# Side-chain swaps in a nanobody aimed at a DUF4276 protein

The starting design is a 119-residue nanobody, modelled with its CDR loops and part of its framework against a DUF4276 family protein from Polyangiaceae.

Target: MVVEGPDDARTVPGLVDRVVEGAVPVLKGKLGRARSFCGLDANAPFVMWSAIHQYPVPRRHGHFGGKPGLEDARTAVLALRCFVARNPQPEAVVLVRDSDGKEAERRQGLEQARQDFAWPFEVLLGVAHPMRECWVLAGFVPESKREETSLAALRKELGFDPTARSHELDASSKTAKKSPKRVLDRLTGDDDEREARCWTEPTLGHLRQRGHGNGLAAFLDEVEARLVPIFSDAGTGDDAGAGLGPPQPCAPEGDEASAKVPSRS

Starting nanobody: EVQLVESGGGLVQPGGSLTLSCAASGFTISRSAMAWYRQAPGKKRELVAGIYSGGDEIYMDSVKGRFTISRDNAKNSVYLQMNSLRAEDTAVYYCAAAVKPGGDKLRYWGQGTLVTVSS

Folding the sequences together gives this model.
């Protein structure tokens, strides 16, 4: 899993688990035993985009030169190559990144990286537009009169509902009127457990409906299409190779989980 | 029709060497990413080595320095040179191709060739 930061490392697994448990109900309450999230370092559950260049840099030949998405594609290809080198190789890699106001270019870059090679794992793409907080806001439903009042004030201040149209929160400054971080903090009180309920409690239908403009619906579709078949007995092994079934789920294992990432001195 | 045909598998002692070959027909490999995969009994399939259309190579850690992927565009063939073979290298080896440069999935697979490493 490659993400922008620690907050994404809570949100992204939570959303993944919602989709997998919804599609494979026998895993509900058991999913933590059937899957693990890994970064590139031993026992790390994720790696940050900013840390990818600290790993051995593979040689690049630039057919991406000067094209839209080039730097995003290069960094994502580096990450995917590091996961190929990893022992064991993961069954899927999840790439989630903020759009930073450039959703189409960001998405194109990640898609270019997914297409750069025939990777030995599924590659799932998420572009949070403009950022992760907008995915959280899509799941916000007021739980108290105080929250209802705060949301009503924000609707009046903004001229739109920030939970229904969170993609329109396009300011990067934390103090700006249209800051996703400011709006989320006003609604949740900067409470991690309250934020977590924004993706754990709403229906997936609610999240998809409100997540159309911010990239959340597209990410949930990625999980359903590319990750769910790995957990299902009826998986789509036809794409993975003739006569080969879907990969078996791995239980968490101490020795295999400690497989070394190649480190360069 | 697109076809990939592997050859060169067999029984070999630990520390020995083999060269696997993959002859492609129905497309030109020079514009395609090519790969060698393996699957041991009871284990998931894994990428052993890959080669980009531009010639960049990619390896899993356990074979790096022992295995070499190469391509001969004139013969429309891909090779896997396997040196210093170990018992854990015992598997069915598959050649695979993404017909378009960069494609997001492998479209074509060979039938596989068995490599057995035992004393």
């Amino acid at each position: 899993m490659v993400v922008e930061g620690p907050d994404d490392a809570r949100t992204v697994p939570g959303l993944v688990d919602r989709v997998v448990e919804g599609a494979v109900p026998v895993l509900k309450g058991k999913l933590g035993r059937a899957r693990s999230f890994c970064g590139l370092d031993a026992n790390a559950p994720f790696v940050m985009w900013s840390a990818i260049h600290q790993y051995p840099v593979p040689r690049r030949h630039g057919h991406f030169g000067g094209k839209p998405g080039l730097e995003d594609a290069r960094t994502a290809v580096l990450a995917l190559r590091c996961f190929v080198a990893r022992n064991p190789q993961p069954e899927a890699v999840v790439l989630v990144r903020d759009s930073d106001g450039k959703e189409a270019e960001r998405r194109q870059g990640l898609e270019q990286a997914r297409q750069d090679f025939a990777w030995p794992f599924e590659v799932l793409l998420g572009v949070a537009h403009p950022m992760r907080e907008c995915w959280v806001l899509a799941g916000f439903v007021p739980e108290s009169k105080r929250e209802e009042t705060s949301l009503a004030a924000l609707r009046k201040e903004l001229g739109f509902d920030p939970t229904a149209r969170s993609h329109e929160l396009d300011a990067s400054s934390k103090t700006a009127k249209k800051s996703p971080k400011r709006v989320l903090d006003r609604l949740t009180g900067d409470d991690d457990e309250r934020e977590a309920r924004c993706w754990t409690e709403p229906t997936l239908g609610h999240l998809r409906q409100r997540g159309h403009g911010n990239g959340l619906a597209a990410f949930l579709d990625e999980v359903e299409a590319r990750l769910v078949p790995i957990f299902s007995d009826a998986g789509t092994g036809d794409d993975a190779g003739a006569g080969l079934g879907p990969p078996q789920p791995c239980a968490p294992e101490g020795d295999e989980a400690s497989a070394k990432v190649p480190s360069r001195s | 029709e697109v076809q990939l045909v592997e050859s060169g598998g067999g029984l070999v002692q630990p520390g020995g060497s083999l060269t696997l070959s993959c002859a492609a027909s129905g497309f030109t490999i020079s514009r395609s990413a090519m790969a060698w995969y393996r699957q041991a009994p009871g284990k998931k399939r894994e990428l052993v080595a890959g080669i980009y259309s531009g010639g960049d190579e990619i390896y899993m850690d356990s074979v790096k320095g022992r295995f070499t992927i190469s391509r001969d565009n004139a013969k429309n063939s891909v090779y896997l040179q396997m040196n210093s073979l170990r018992a854990e290298d015992t598997a069915v080896y598959y050649c695979a191709a993404a017909v378009k440069p960069g494609g997001d999935k492998l479209r074509y697979w060979g039938q596989g060739t068995l490599v057995t490493v035992s004393s």

Numbering runs sequentially along each chain, not by an antibody scheme. The binder's Ala33, Tyr52 and Ile58 gather around target Phe117, and Tyr52 hydrogen-bonds to target Asp116. Framework residues Tyr37 and Leu47 rest on target Pro120. In CDR3, Asp104 forms a salt bridge with target Arg226, while Lys105 puts a like charge near that arginine.

Every structure and binding effect here, however plausible, is computed rather than measured. Each mutant is made from the baseline, the best design so far.

## 1. Asp104→Tyr

Does Asp104→Tyr hurt binding?

Result: Yes, predicted binding suffers badly. Tyrosine lacks the negative charge that pairs with target Arg226, which may explain the loss, though the mutant has no reliable pose to inspect.

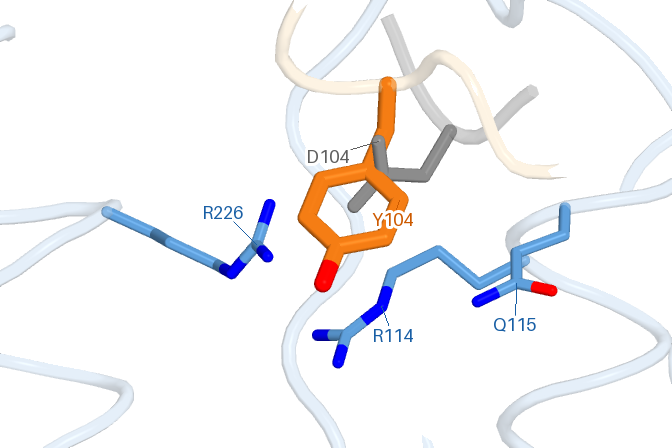
Asp104→Tyr near target Arg114, Gln115 and Arg226, overlaid on the baseline pose, with the old side chain gray, the new orange and target residues blue. These views use one predicted model apiece and draw its polar contacts as dashes; the text goes by what most predictions agree on, which may be fewer bonds.

## 2. Gly54→Ser, Asp104→Arg, Lys105→Tyr, Leu106→Ile

Does this mutant gain or lose affinity?

Result: It loses predicted affinity. Arg104 would put a positive charge beside target Arg226, so repulsion is plausible. However, the binder's placement is uncertain and no swap is isolated.

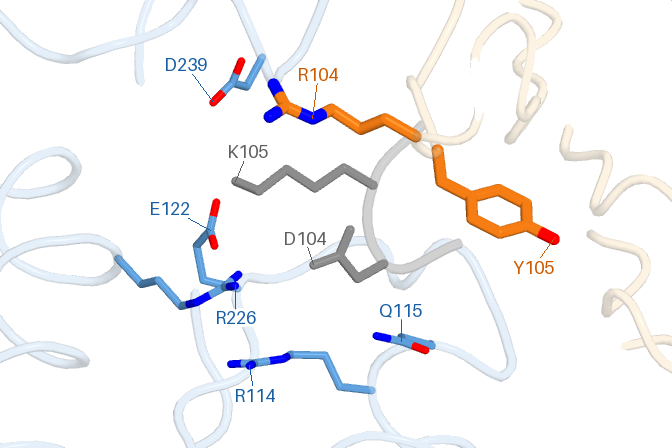
Lys105→Tyr and Asp104→Arg on the baseline pose, near target Arg114, Gln115 and Arg226.

## 3. Asp56→Ser

Is binding impaired by Asp56→Ser?

Result: Yes, severely, according to the prediction. Asp56 in CDR2 lies against target His61, and the serine mutant finds no convincing fit. Lost reach or charge could matter, but that contact hardly explains so large a drop.

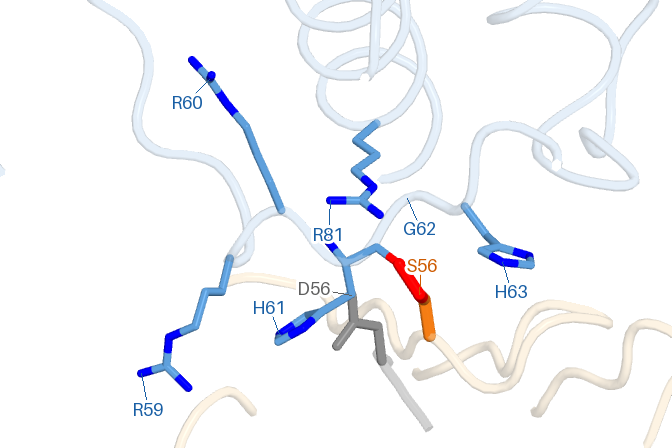
Asp56→Ser beside target Arg60, His61, His63 and Arg81.

## 4. Tyr52→Phe

Does Tyr52→Phe improve recognition of the target?

Result: Yes, predicted recognition improves greatly, and this becomes the baseline. Removing the hydroxyl costs the hydrogen bond to target Asp116, but the ring now touches target His61, Arg81 and Trp119 as well as Asp116 and Phe117. A plain ring is probably easier to bury among these aromatic neighbours.

The binder also shifts. Its Ser53 pairs backbones with target Asp116 and its Tyr37 bonds to the backbone of target Trp119, while its Leu47 leaves target Gln89 and Pro120 for Phe117.

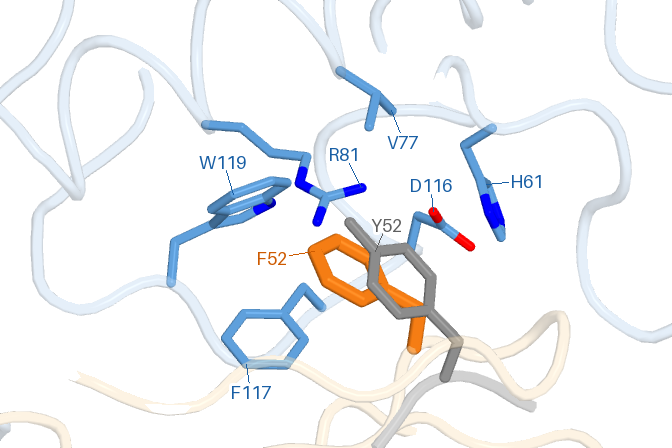
Tyr52→Phe among target Arg81, Asp116, Phe117 and Trp119, with the old binder overlaid on the new pose.

## 5. Ala33→Pro, Ile58→Leu, Lys105→Tyr, Arg107→Met

Do these swaps make the binder less effective?

Result: No, it is predicted to bind better, and all four carry forward. In an adjusted pose, Pro33 in CDR1 adds target Asp116 to its Phe117 contact, and Leu58 stays on that phenylalanine. Tyr105 reaches target Gln115, whereas lysine had no stable partner.

Met107 still touches target Ala118 but gives up arginine's bonds to target Glu122 and the Trp119 backbone. Added packing may outweigh those losses, though the credit belongs to the group.

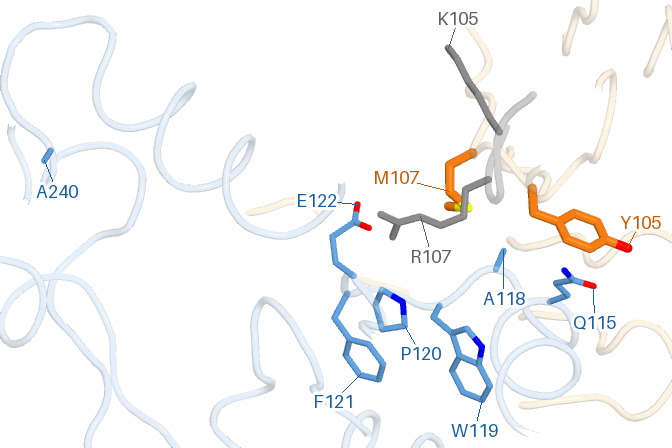
Arg107→Met and Lys105→Tyr near target Gln115, Ala118, Trp119 and Glu122.

## 6. Phe52→Asn, Ser53→Phe, Glu57→Ile, Ala98→Met

Does this combination hurt binding?

Result: Yes, modelled binding weakens. Asn52 hydrogen-bonds to target Asp116 but loses the ring's contact with target Arg81 and Trp119. Phe53 abandons serine's bonds to target Asp116. These losses seem to outweigh a new backbone bond from Ile57 to target Arg81, while Met98 simply stays on target Ala118.

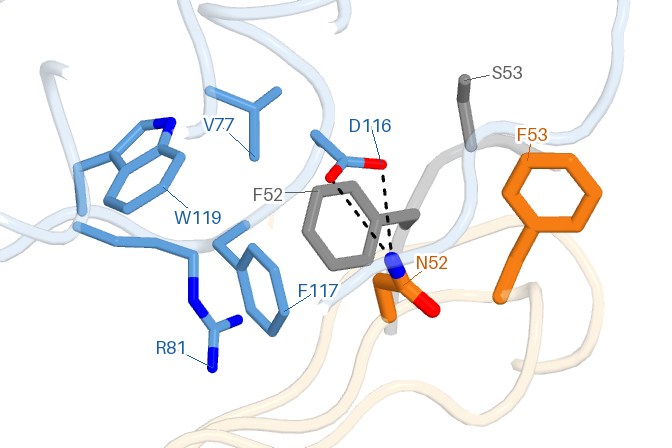
Phe52→Asn and Ser53→Phe beside target Arg81, Asp116, Phe117 and Trp119.

## 7. Phe52→Leu

Does Phe52→Leu raise or lower affinity?

Result: Predicted affinity falls sharply. Leucine keeps target Phe117 but loses Arg81, Asp116 and Trp119. As the pose moves, binder Leu58 slips off target Phe117, and a new salt bridge from binder Asp56 to target Arg81 does not compensate. Hydrophobicity alone appears insufficient at position 52, which seems to need a broad, flat ring.

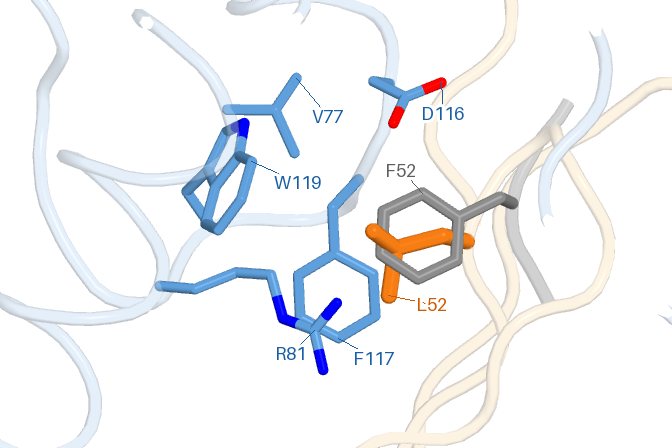
Phe52→Leu among target Val77, Arg81, Asp116, Phe117 and Trp119.

## 8. Gly50→Gln, Phe52→Leu, Ser53→Asp, Lys100→Tyr

Is binding impaired by these swaps?

Result: Yes, predicted binding is heavily impaired, with no dependable pose. Leu52 is already costly alone, and Asp53 may repel target Asp116, serine's former partner. The old Gly50 and Lys100 only graze target Phe117 and Gln115, respectively, so their part is unclear.

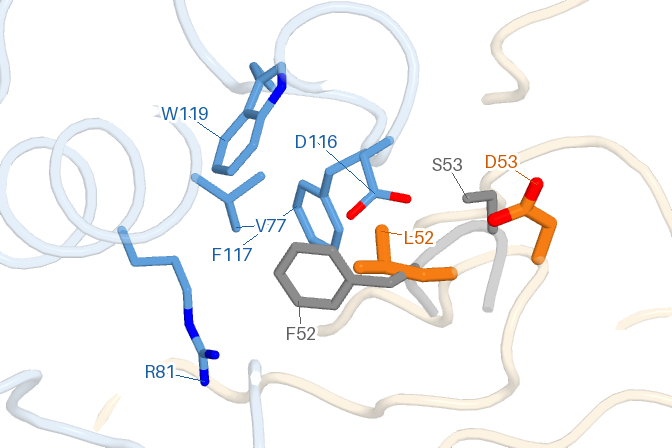
Phe52→Leu and Ser53→Asp on the baseline pose, near target Asp116, Phe117 and Trp119.

## 9. Arg31→Gly, Ser53→Thr, Asp56→Glu, Ala98→Leu

Does this set improve recognition?

Result: Yes, computed recognition improves, giving a new baseline with a shifted pose. Thr53 keeps serine's bonds to target Asp116, nestles against it and also bonds to the backbone of target Gly65. Where Asp56 merely brushed target His63, Glu56 hydrogen-bonds to target His61 and forms a salt bridge with target Arg81, plausibly thanks to its extra length.

Position 98 trades target Ala118 for Gln115, and position 31 makes no lasting contact either way. The CDR2 swaps offer the likeliest explanation, but neither is tested alone.

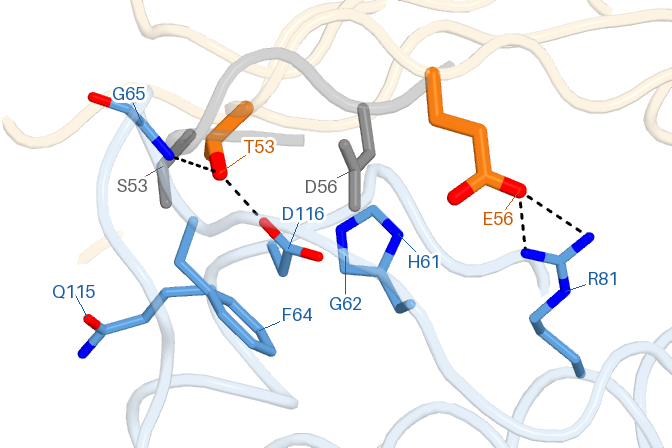
Ser53→Thr and Asp56→Glu with target His61, Gly65, Arg81 and Asp116.

## 10. Tyr105→Glu

Does Tyr105→Glu make the binder less effective?

Result: No, it is expected to be about equally effective, and the baseline keeps tyrosine. Glutamate exchanges contact with target Gln115 for salt bridges to target Arg114 and Arg226. The cost of stripping water from these charges may cancel their attraction.

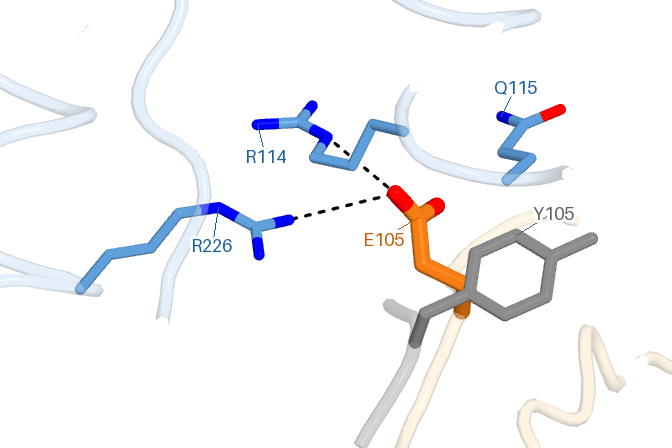
Tyr105→Glu near target Arg114, Gln115 and Arg226.

## 11. Pro33→Trp, Thr53→Asn, Tyr105→Gln, Met107→Thr

Do these swaps hurt binding?

Result: Yes, predicted binding drops steeply. All four replace residues that touch the target's Gln115 to Ala118 stretch. Tryptophan may be too bulky for proline's place against target Asp116 and Phe117, but there is no trustworthy pose to confirm it.

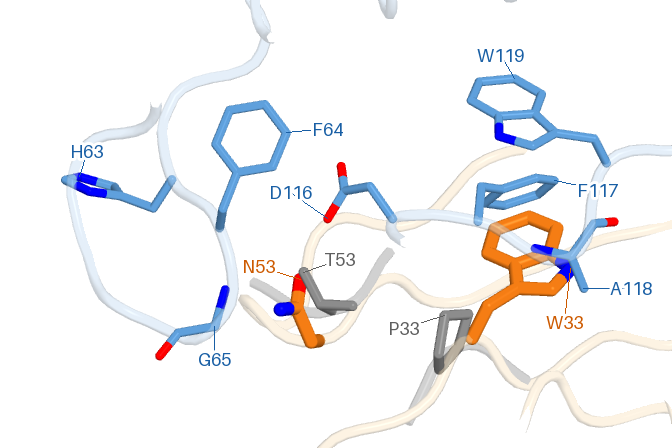
Thr53→Asn and Pro33→Trp on the baseline pose, near target Gly65, Asp116 and Phe117.

## 12. Ile51→Asp, Phe52→Gln, Gly54→Gln, Leu58→Met

Does this CDR2 mutant gain or lose affinity?

Result: It loses a great deal of predicted affinity, and its position is unresolved. In the baseline, Phe52 and Leu58 press on target Phe117 and Ile51 skims it. Polar replacements at 51 and 52 probably undermine that hydrophobic cluster.

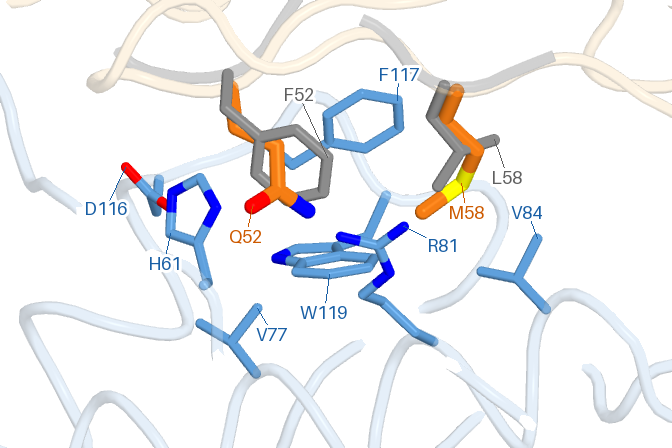
Phe52→Gln and Leu58→Met on the baseline pose, near target Arg81, Val84, Phe117 and Trp119.

## 13. Phe52→Arg, Gly54→Arg, Leu98→Phe, Tyr105→Val

Is binding impaired in this mutant?

Result: Yes, modelled binding is far weaker, and no clear pose emerges. The Phe52 ring is gone, and both CDR3 residues on target Gln115 change. Arg52 might repel target Arg81, while Arg54 might crowd the target loop around Gly65, which glycine only brushes.

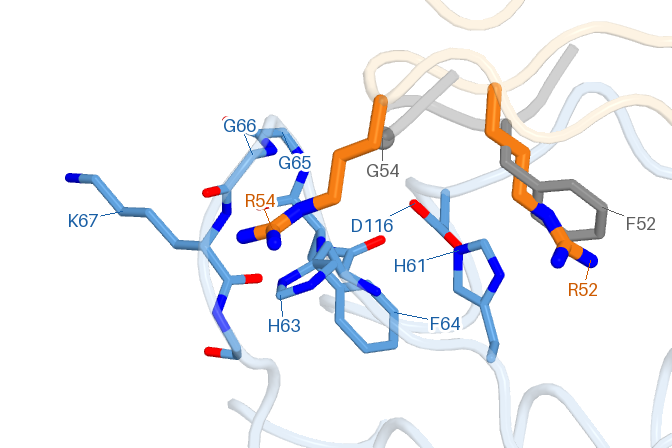
Phe52→Arg and Gly54→Arg on the baseline pose, near target His61, His63, Gly65 and Asp116.

## 14. Phe52→Tyr, Thr53→Ala, Asp104→Leu, Tyr105→Lys

Does this combination improve recognition?

Result: No, predicted recognition is much worse. Tyr52 hydrogen-bonds to target Arg81 but loses target Trp119, consistent with mutant 4. Ala53 keeps its backbone pairing with target Asp116 but loses threonine's other hydrogen bonds. Lys105 lets go of target Gln115, Leu104 scarcely reaches the target, and binder Glu56 loses its salt bridge. Any of these could contribute.

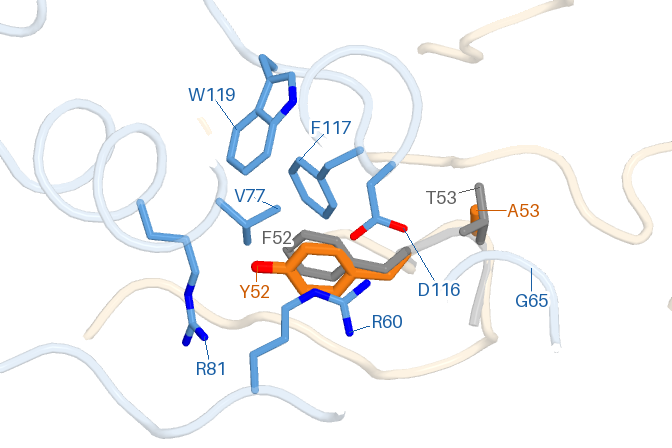
Phe52→Tyr and Thr53→Ala with target Gly65, Arg81, Asp116, Phe117 and Trp119.

## What this target wants

The best design is mutant 9, which combines its own swaps with those of mutants 4 and 5. It has a confidently modelled interface and is predicted to bind far better than the start.

Final nanobody: EVQLVESGGGLVQPGGSLTLSCAASGFTISGSPMAWYRQAPGKKRELVAGIFTGGEELYMDSVKGRFTISRDNAKNSVYLQMNSLRAEDTAVYYCAALVKPGGDYLMYWGQGTLVTVSS

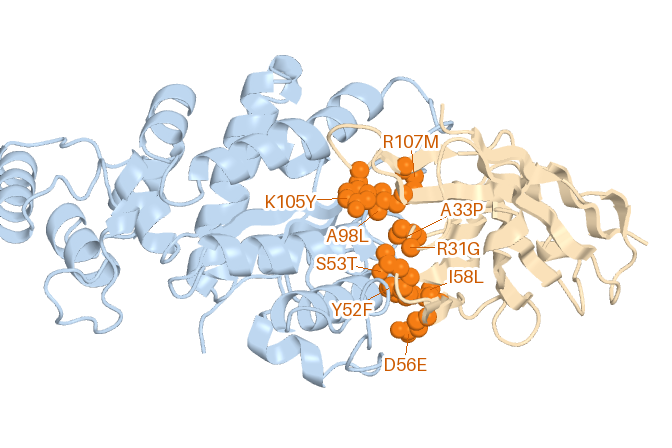
The final complex, with the target pale blue, the binder pale orange and side chains that differ from the start as orange spheres.

The predictions favor nonpolar packing around target Phe117, supplied by binder Pro33, Leu47, Leu58 and especially Phe52, whose value single swaps establish. Beside that core they favor a small hydroxyl side chain at binder position 53, facing target Asp116 and Gly65, and an acid at 56 that reaches target His61 and Arg81. Binder Tyr37 holds the target backbone at Ala118 and Trp119, while Leu98 and Met107 cover target Gln115 and Ala118. Binder position 105 accepts either tyrosine or glutamate.

The predictions disfavor leucine or a polar side chain at 52, even tyrosine, and, in the starting design, losing the acid at 56 or 104. Bulky residues at 33, 53 and 54 also look risky, although that evidence comes only from combined swaps.